The target is a DUF306 domain-containing protein from Trypanosomatidae.

Target sequence: MEMKSLIGKYRVLSVNGRPAPAGVTVEFKPGENSGTIQMHAKVANFMNGQLKLGNRKLSGTLVSTMMLGSDDLMNIENALSQGFMDGMAYTVHDGGKLTLKSNTHTIKLVPA

Starting minibinder: DAADLPKVNLKVKDDPELAARMVREMREEGLPVEAADEPLSDEPGPAYVFTSDGQLFKFSTTGLSDDDIATAVRTLRAFIAQ

A model of the two together, with the target as the first chain:
């Protein structure tokens, strides 16, 4: 179980190599149930979900507000929501850095 | 308290079974569901909620188990109550 290594606040550095706008964050906390992790994100919207953790993937439904943001912010929101819907592979690196990878997106995060 | 919550209108695209399951769960969580119907046009996503006080939320997937629906609805209630 690598849940402890995921817990914490992160700043999104990039999505598919494109630098993320300042202030884009993702936080992971222990979930409500065994085998789940709670996610809070601030992008253009606040986005929340309880994600199932298994087979080195995170998956689940996000609930978000529906404010319009810049194209870059909306693209990041889509990467998160589609990625977790499909199943997001995670890799924890030295220094607490995190890579989330879906079929279509690679998201790099660092401790905030 | 549920009496302080705004009325909730659920829009679900092409999935009446999901709509029924979501309405049931919303009511069990104490959300005052006013209506559940199809979105008006090519709205994004499979489901979203409009509240009587003007809040708008979306759900990111349709292939939910009953437990996943319950979890998503609790998340929604926490948003609305903020």
């Amino acid at each position: 179980m690598e849940m402890k290594s995921l817990i914490g606040k992160y700043r999104v550095l990039s999505v598919n190599g494109r630098p993320a706008p300042a202030g884009v964050t993702v936080e992971f906390k222990p979930g409500e149930n065994s085998g789940t992790i709670q996610m809070h994100a601030k992008v253009a919207n606040f986005m929340n979900g309880q994600l199932k953790l298994g087979n080195r993937k995170l998956s689940g439904t996000l609930v978000s507000t529906m404010m319009l943001g810049s194209d870059d912010l909306m693209n990041i929101e889509n990467a998160l929501s589609q990625g977790f819907m499909d199943g997001m592979a995670y890799t924890v690196h030295d220094g607490g850095k995190l890579t989330l990878k879906s079929n279509t997106h690679t998201i790099k995060l660092v401790p905030a | 308290d549920a009496a302080d919550l705004p009325k909730v209108n659920l829009k679900v695209k092409d999935d009446p079974e999901l709509a029924a399951r979501m309405v049931r769960e919303m009511r069990e969580e104490g959300l005052p569901v006013e209506a559940a119907d199809e979105p008006l046009s090519d709205e994004p996503g499979p489901a979203y909620v409009f509240t009587s006080d003007g809040q708008l939320f979306k759900f990111s997937t349709t292939g939910l188990s009953d437990d996943d629906i319950a979890t998503a609805v609790r998340t929604l209630r926490a948003f609305i109550a903020q």

Every structure and binding outcome here comes from computation, not experiment.

What happens when the binder's Leu56, on strand 3, is mutated to Gln? The mutation is predicted to weaken binding. Leu56 rests against target Met66 and shares a backbone hydrogen bond with it, whereas the Gln variant cannot be placed reliably on the target. A polar amide is probably a poor partner for methionine's greasy side chain.

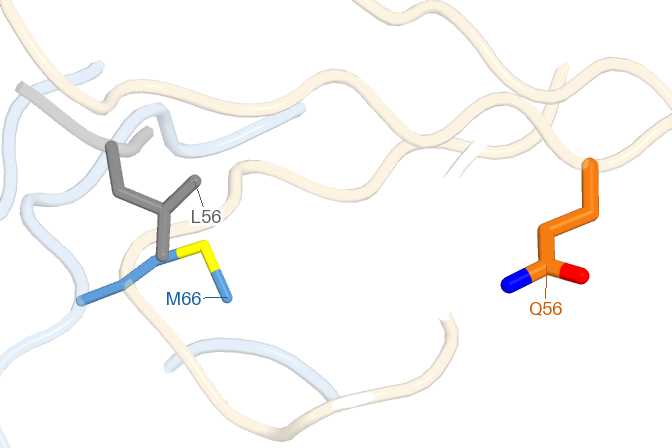
Leu56 to Gln overlaid on the earlier pose, with the old side chain gray, the new one orange and target Met66 blue. Dashes in these pictures mark polar contacts in a single prediction; the discussion ignores those that don't recur across predictions.

How about Leu56 to Ala? Predicted binding is greatly improved, and this variant becomes the incumbent, the design on which further mutations are made. Ala56 still touches target Met66, although the backbone hydrogen bond goes, as does a contact between binder Leu76 and target Val63. Those losses do not explain the gain; perhaps a small side chain simply fits more easily here.

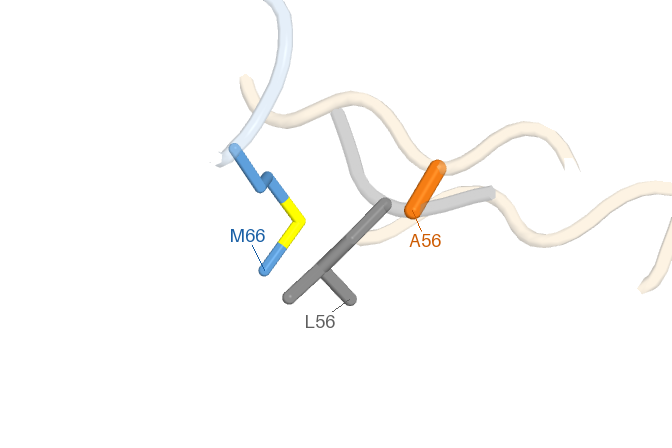
Leu56 to Ala, beside target Met66.

What does Thr75 to Val do on the binder's helix 2? It is predicted to diminish binding sharply. Thr75 sits against target Asn48 and Val63, but with Val no dependable pose emerges. The two side chains are similar in shape, with a methyl replacing a hydroxyl, so the polarity of Thr may matter beside the target's Asn48.

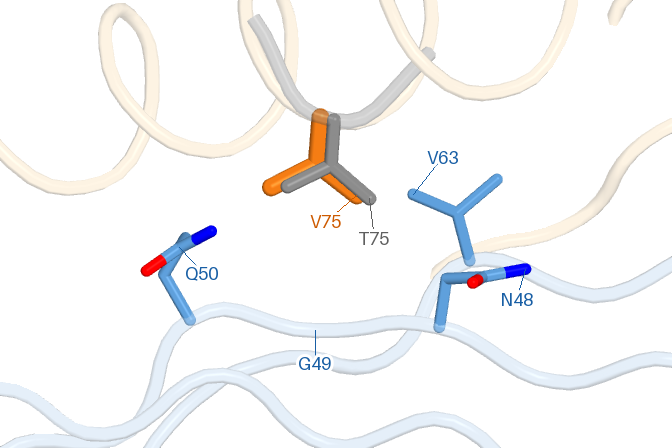
Thr75 to Val, with target Asn48, Gly49, Gln50 and Val63.

Back on strand 3, how does the binder respond to Lys58 to Arg? Predicted binding is reduced. Like Lys, Arg makes a backbone hydrogen bond to target Ser64 and lies against target Met66. The positive charge is also retained, and the contacts offer no explanation for the drop.

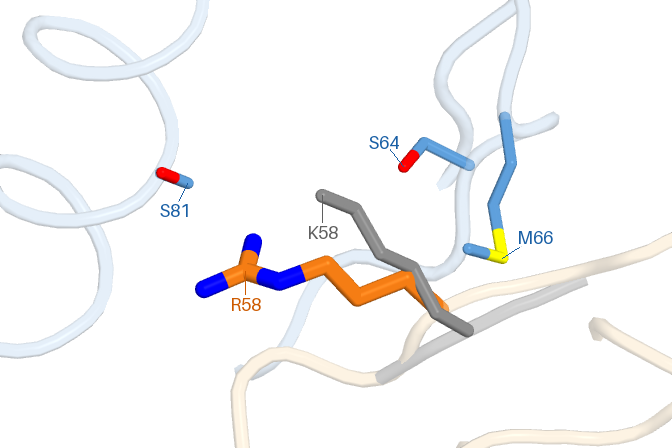
Lys58 to Arg, with target Ser64, Met66 and Ser81.

And next door on the binder, Phe57 to His? This variant is expected to be a much weaker binder. Phe57 presses against target Val63 and Thr65, while His only grazes the stretch from Val63 to Met66. Its smaller, more polar ring probably covers this surface less well.

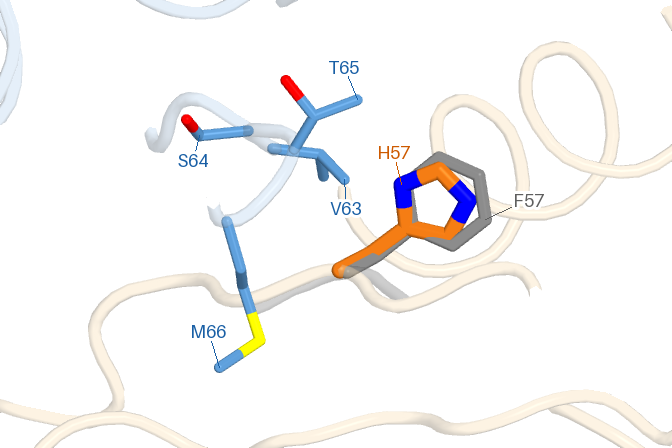
Phe57 to His, along target Val63, Ser64, Thr65 and Met66.

Where does mutating the binder's Ala56 to Ile lead? It is predicted to weaken binding, so Ala stays. Both residues contact target Met66, and the extra carbons find no new partner. With Ala ahead of Leu, Gln and Ile, small size looks like the useful property at this position.

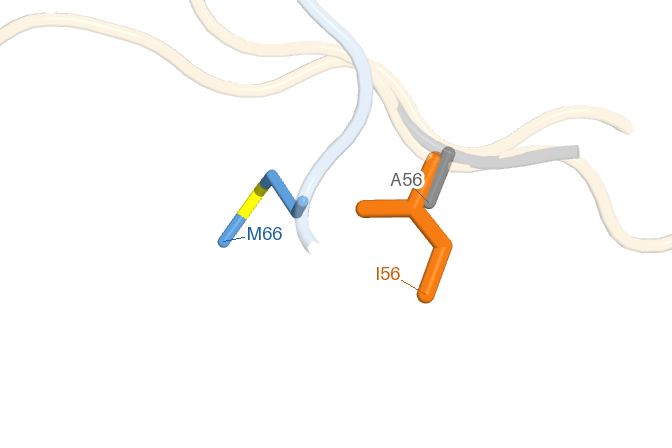
Ala56 to Ile, next to target Met66.

What follows from Arg74 to Tyr on the binder's helix 2? Predicted binding is greatly reduced. Arg74 forms a salt bridge with Glu32 in a target loop, and the Tyr variant has no well-defined position on the target. A neutral ring cannot supply that charge pairing, which likely accounts for the loss.

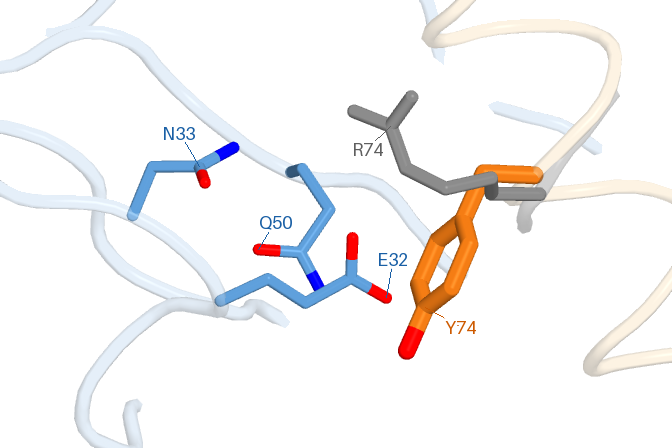
Arg74 to Tyr overlaid on the earlier pose, with target Glu32, Asn33 and Gln50.

Farther along that helix, how does Phe79 to Met fare? This mutation is predicted to boost binding, and it joins Ala56 in the incumbent. Met keeps the ring's contacts with target Phe46, Asn48 and Val63 but gives up Thr65. Meanwhile, binder Phe59 reaches target Thr61, and binder Leu76 regains target Val63. A flexible hydrophobic chain may let its neighbors settle closer than a rigid ring does.

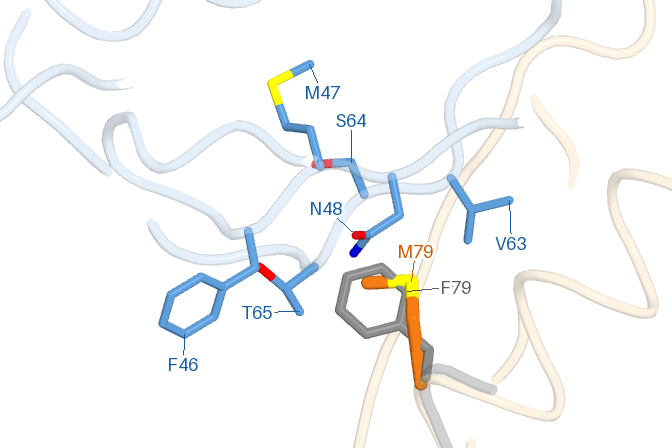
Phe79 to Met, among target Phe46, Asn48, Val63 and Thr65.

Does it matter if the binder's Lys58 is mutated to Leu? Predicted binding is essentially unchanged, and the incumbent keeps Lys. Leu preserves the backbone hydrogen bond with target Ser64 and the contact with target Met66, though binder Met79 loses touch with target Phe46. The charge at position 58 therefore seems dispensable.

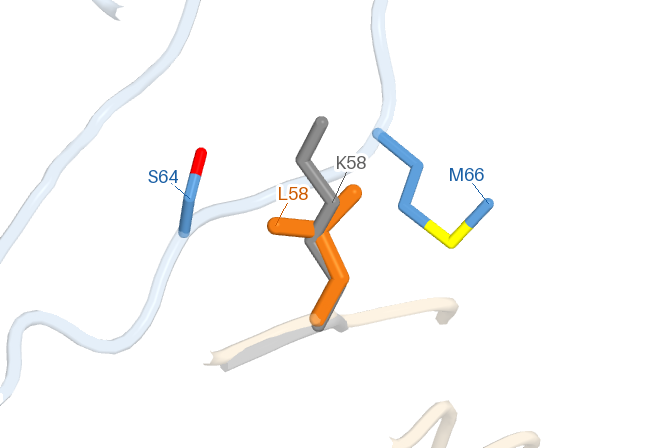
Lys58 to Leu, with target Ser64 and Met66.

What comes of Ala72 to Ile on the binder's helix 2? The variant is expected to be a stronger binder and takes over as the incumbent. Ala72 only brushes target Val63, whereas Ile settles against target Thr61. The larger hydrophobic side chain plausibly fills spare room, outweighing the contacts lost between binder Phe59 and target Thr61 and between binder Met79 and target Phe46.

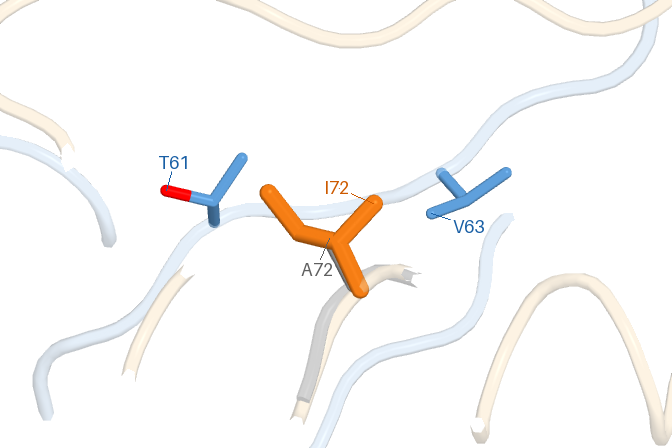
Ala72 to Ile, near target Thr61 and Val63.

One residue earlier in the binder, what about Thr71 to His? This round's mutation is predicted to weaken binding severely. Thr71 lies against Gln50 on a target strand, and with His the modelled arrangement of the two proteins becomes uncertain. The ring may be too bulky for a spot that accommodates compact Thr.

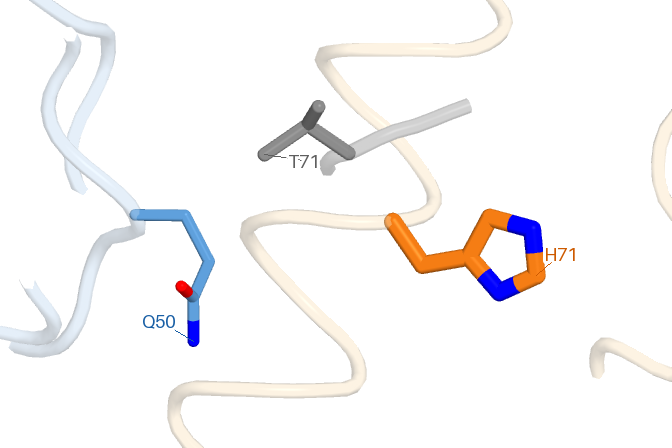
Thr71 to His overlaid on the earlier pose, beside target Gln50.

How does the binder take to Met79 to Asn? Predicted binding is reduced. Met79 nestles against target Asn48 and Val63; its replacement forms a hydrogen bond to Asn48 but no longer covers Val63. The new polar bond apparently does not repay the lost hydrophobic contact.

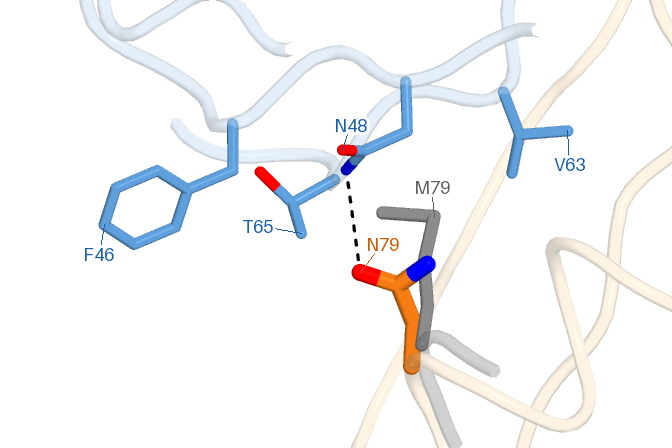
Met79 to Asn, with target Phe46, Asn48, Val63 and Thr65.

With Ile72 and Met79 now in the binder, what does Lys58 to Arg do? This time predicted binding is about the same, and Lys remains. Arg holds the backbone hydrogen bond to target Ser64 and the contact with Met66, though it lacks the packing that Lys now has against Ser64. The earlier penalty for this mutation may have depended on the surrounding design.

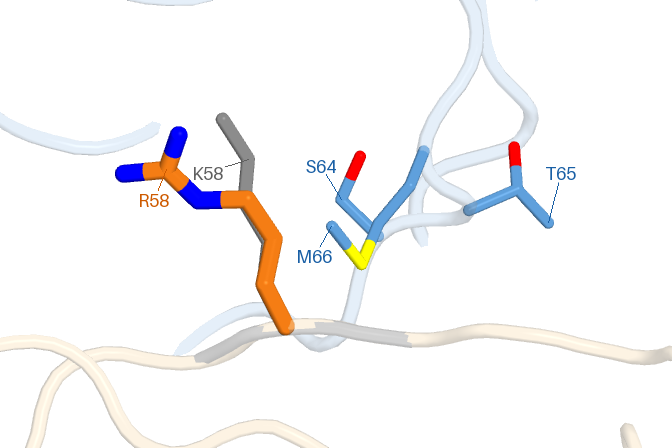
Lys58 to Arg, alongside target Ser64, Thr65 and Met66.

What is the effect of Phe57 to Lys on the binder's strand 3? It is predicted to diminish binding greatly. In the incumbent, Phe57 spreads across target Val63, Ser64 and Thr65, but the Lys variant finds no convincing pose. A slender, charged chain is probably a poor substitute for that broad nonpolar face.

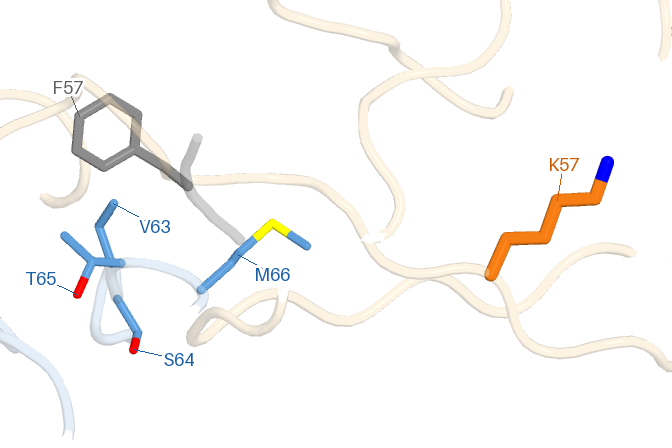
Phe57 to Lys overlaid on the earlier pose, with target Val63 through Met66.

And the opposite charge, Phe57 to Asp? This too is expected to be a far weaker binder. The ring that covers target Val63, Ser64 and Thr65 is gone, and the complex cannot be modelled with confidence. Since His, Lys and Asp all fare badly, the likely requirement is hydrophobic surface rather than a charge of either sign.

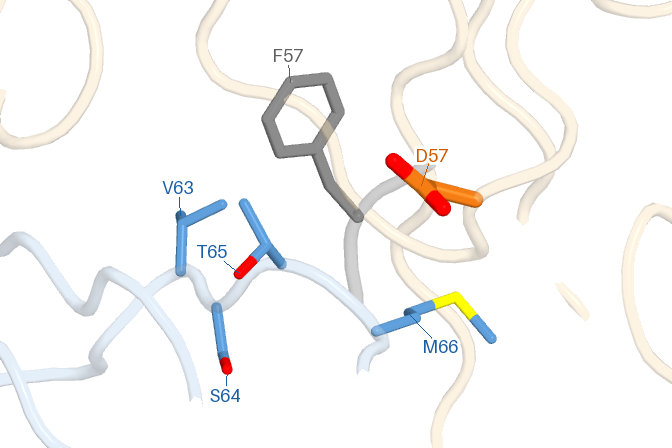
Phe57 to Asp overlaid on the earlier pose, along target Val63 through Met66.

What if the binder's Met79 is mutated to Trp? Predicted binding is sharply reduced. Where Met touches target Asn48 and Val63, Trp makes no consistent contact. The binder also shifts, separating its Phe57 from target Val63 and its Ile72 from target Thr61. The double ring seems too large for this site, in keeping with the preference for Met over Phe.

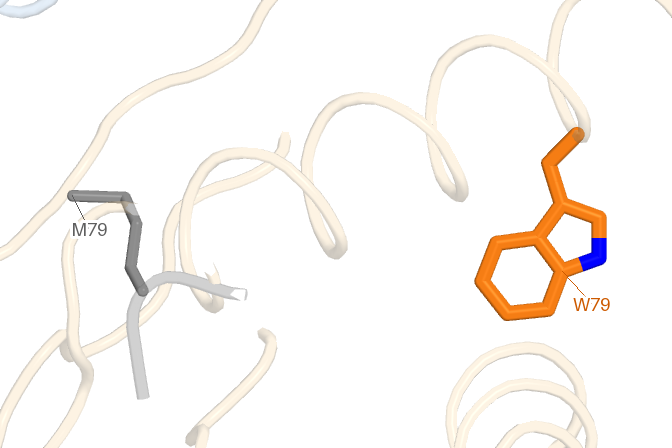
Met79 to Trp, with the earlier binder overlaid on the new pose.

How does Leu76 to Ile play out on the binder's helix 2? It leaves predicted binding roughly unchanged, so the incumbent retains Leu. Either isomer leans on target Val63, suggesting that this hydrophobic contact tolerates a change in branching.

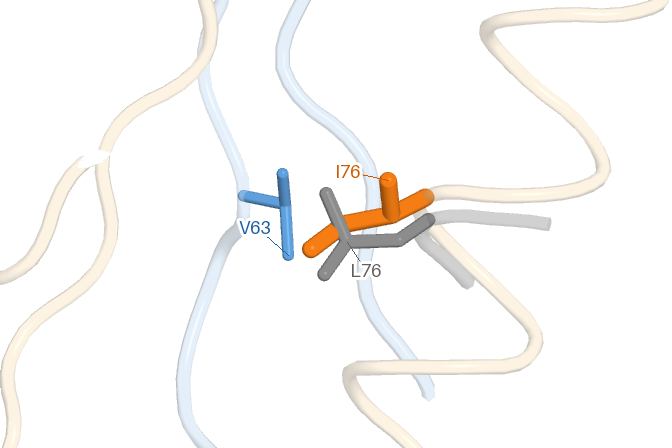
Leu76 to Ile, beside target Val63.

The best design overall combines Leu56 to Ala, Phe79 to Met and Ala72 to Ile. It is expected to be a much stronger binder than the starting sequence, and its interface is modelled with confidence.

Final minibinder: DAADLPKVNLKVKDDPELAARMVREMREEGLPVEAADEPLSDEPGPAYVFTSDGQAFKFSTTGLSDDDIATIVRTLRAMIAQ

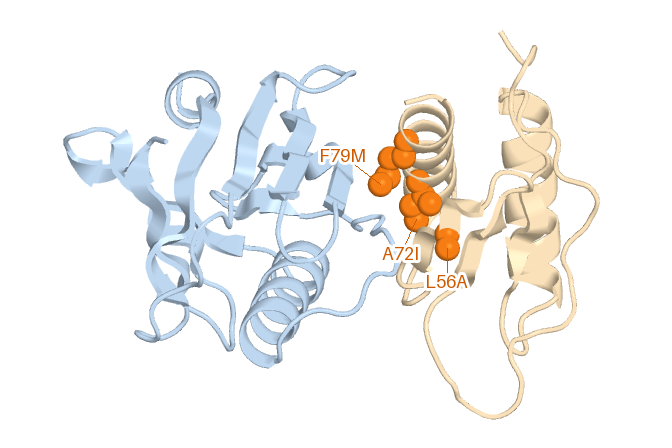
The whole final complex, with the target pale blue, the binder pale orange and the changed side chains Ala56, Ile72 and Met79 as orange spheres.

The predictions favor a binder that lays a strand along the target's loop from Val63 to Met66. On that strand, they prefer a small Ala56 against target Met66 and a broad, nonpolar Phe57 across target Val63, Ser64 and Thr65. Binder position 58 supplies a backbone hydrogen bond to target Ser64, with Lys and Leu serving about equally and Arg offering no gain. Binder Tyr48 and Phe59 touch target Met66 and Val63, respectively, though no round tests alternatives to them.

On helix 2, the favored pattern is partly hydrophobic: Ile72 against target Thr61, Leu or Ile at 76 against target Val63, and flexible Met79 against target Asn48 and Val63. The rest is polar, with compact Thr71 by target Gln50, Thr75 by target Asn48 and Val63, and positively charged Arg74 paired with target Glu32.

The binder changes that the predictions disfavor are larger side chains at 56, polar or charged ones at 57, a His ring at 71, and losing the charge at 74 or the hydroxyl at 75. At 79, both bulky rings and short, polar Asn are predicted to bind less well than Met.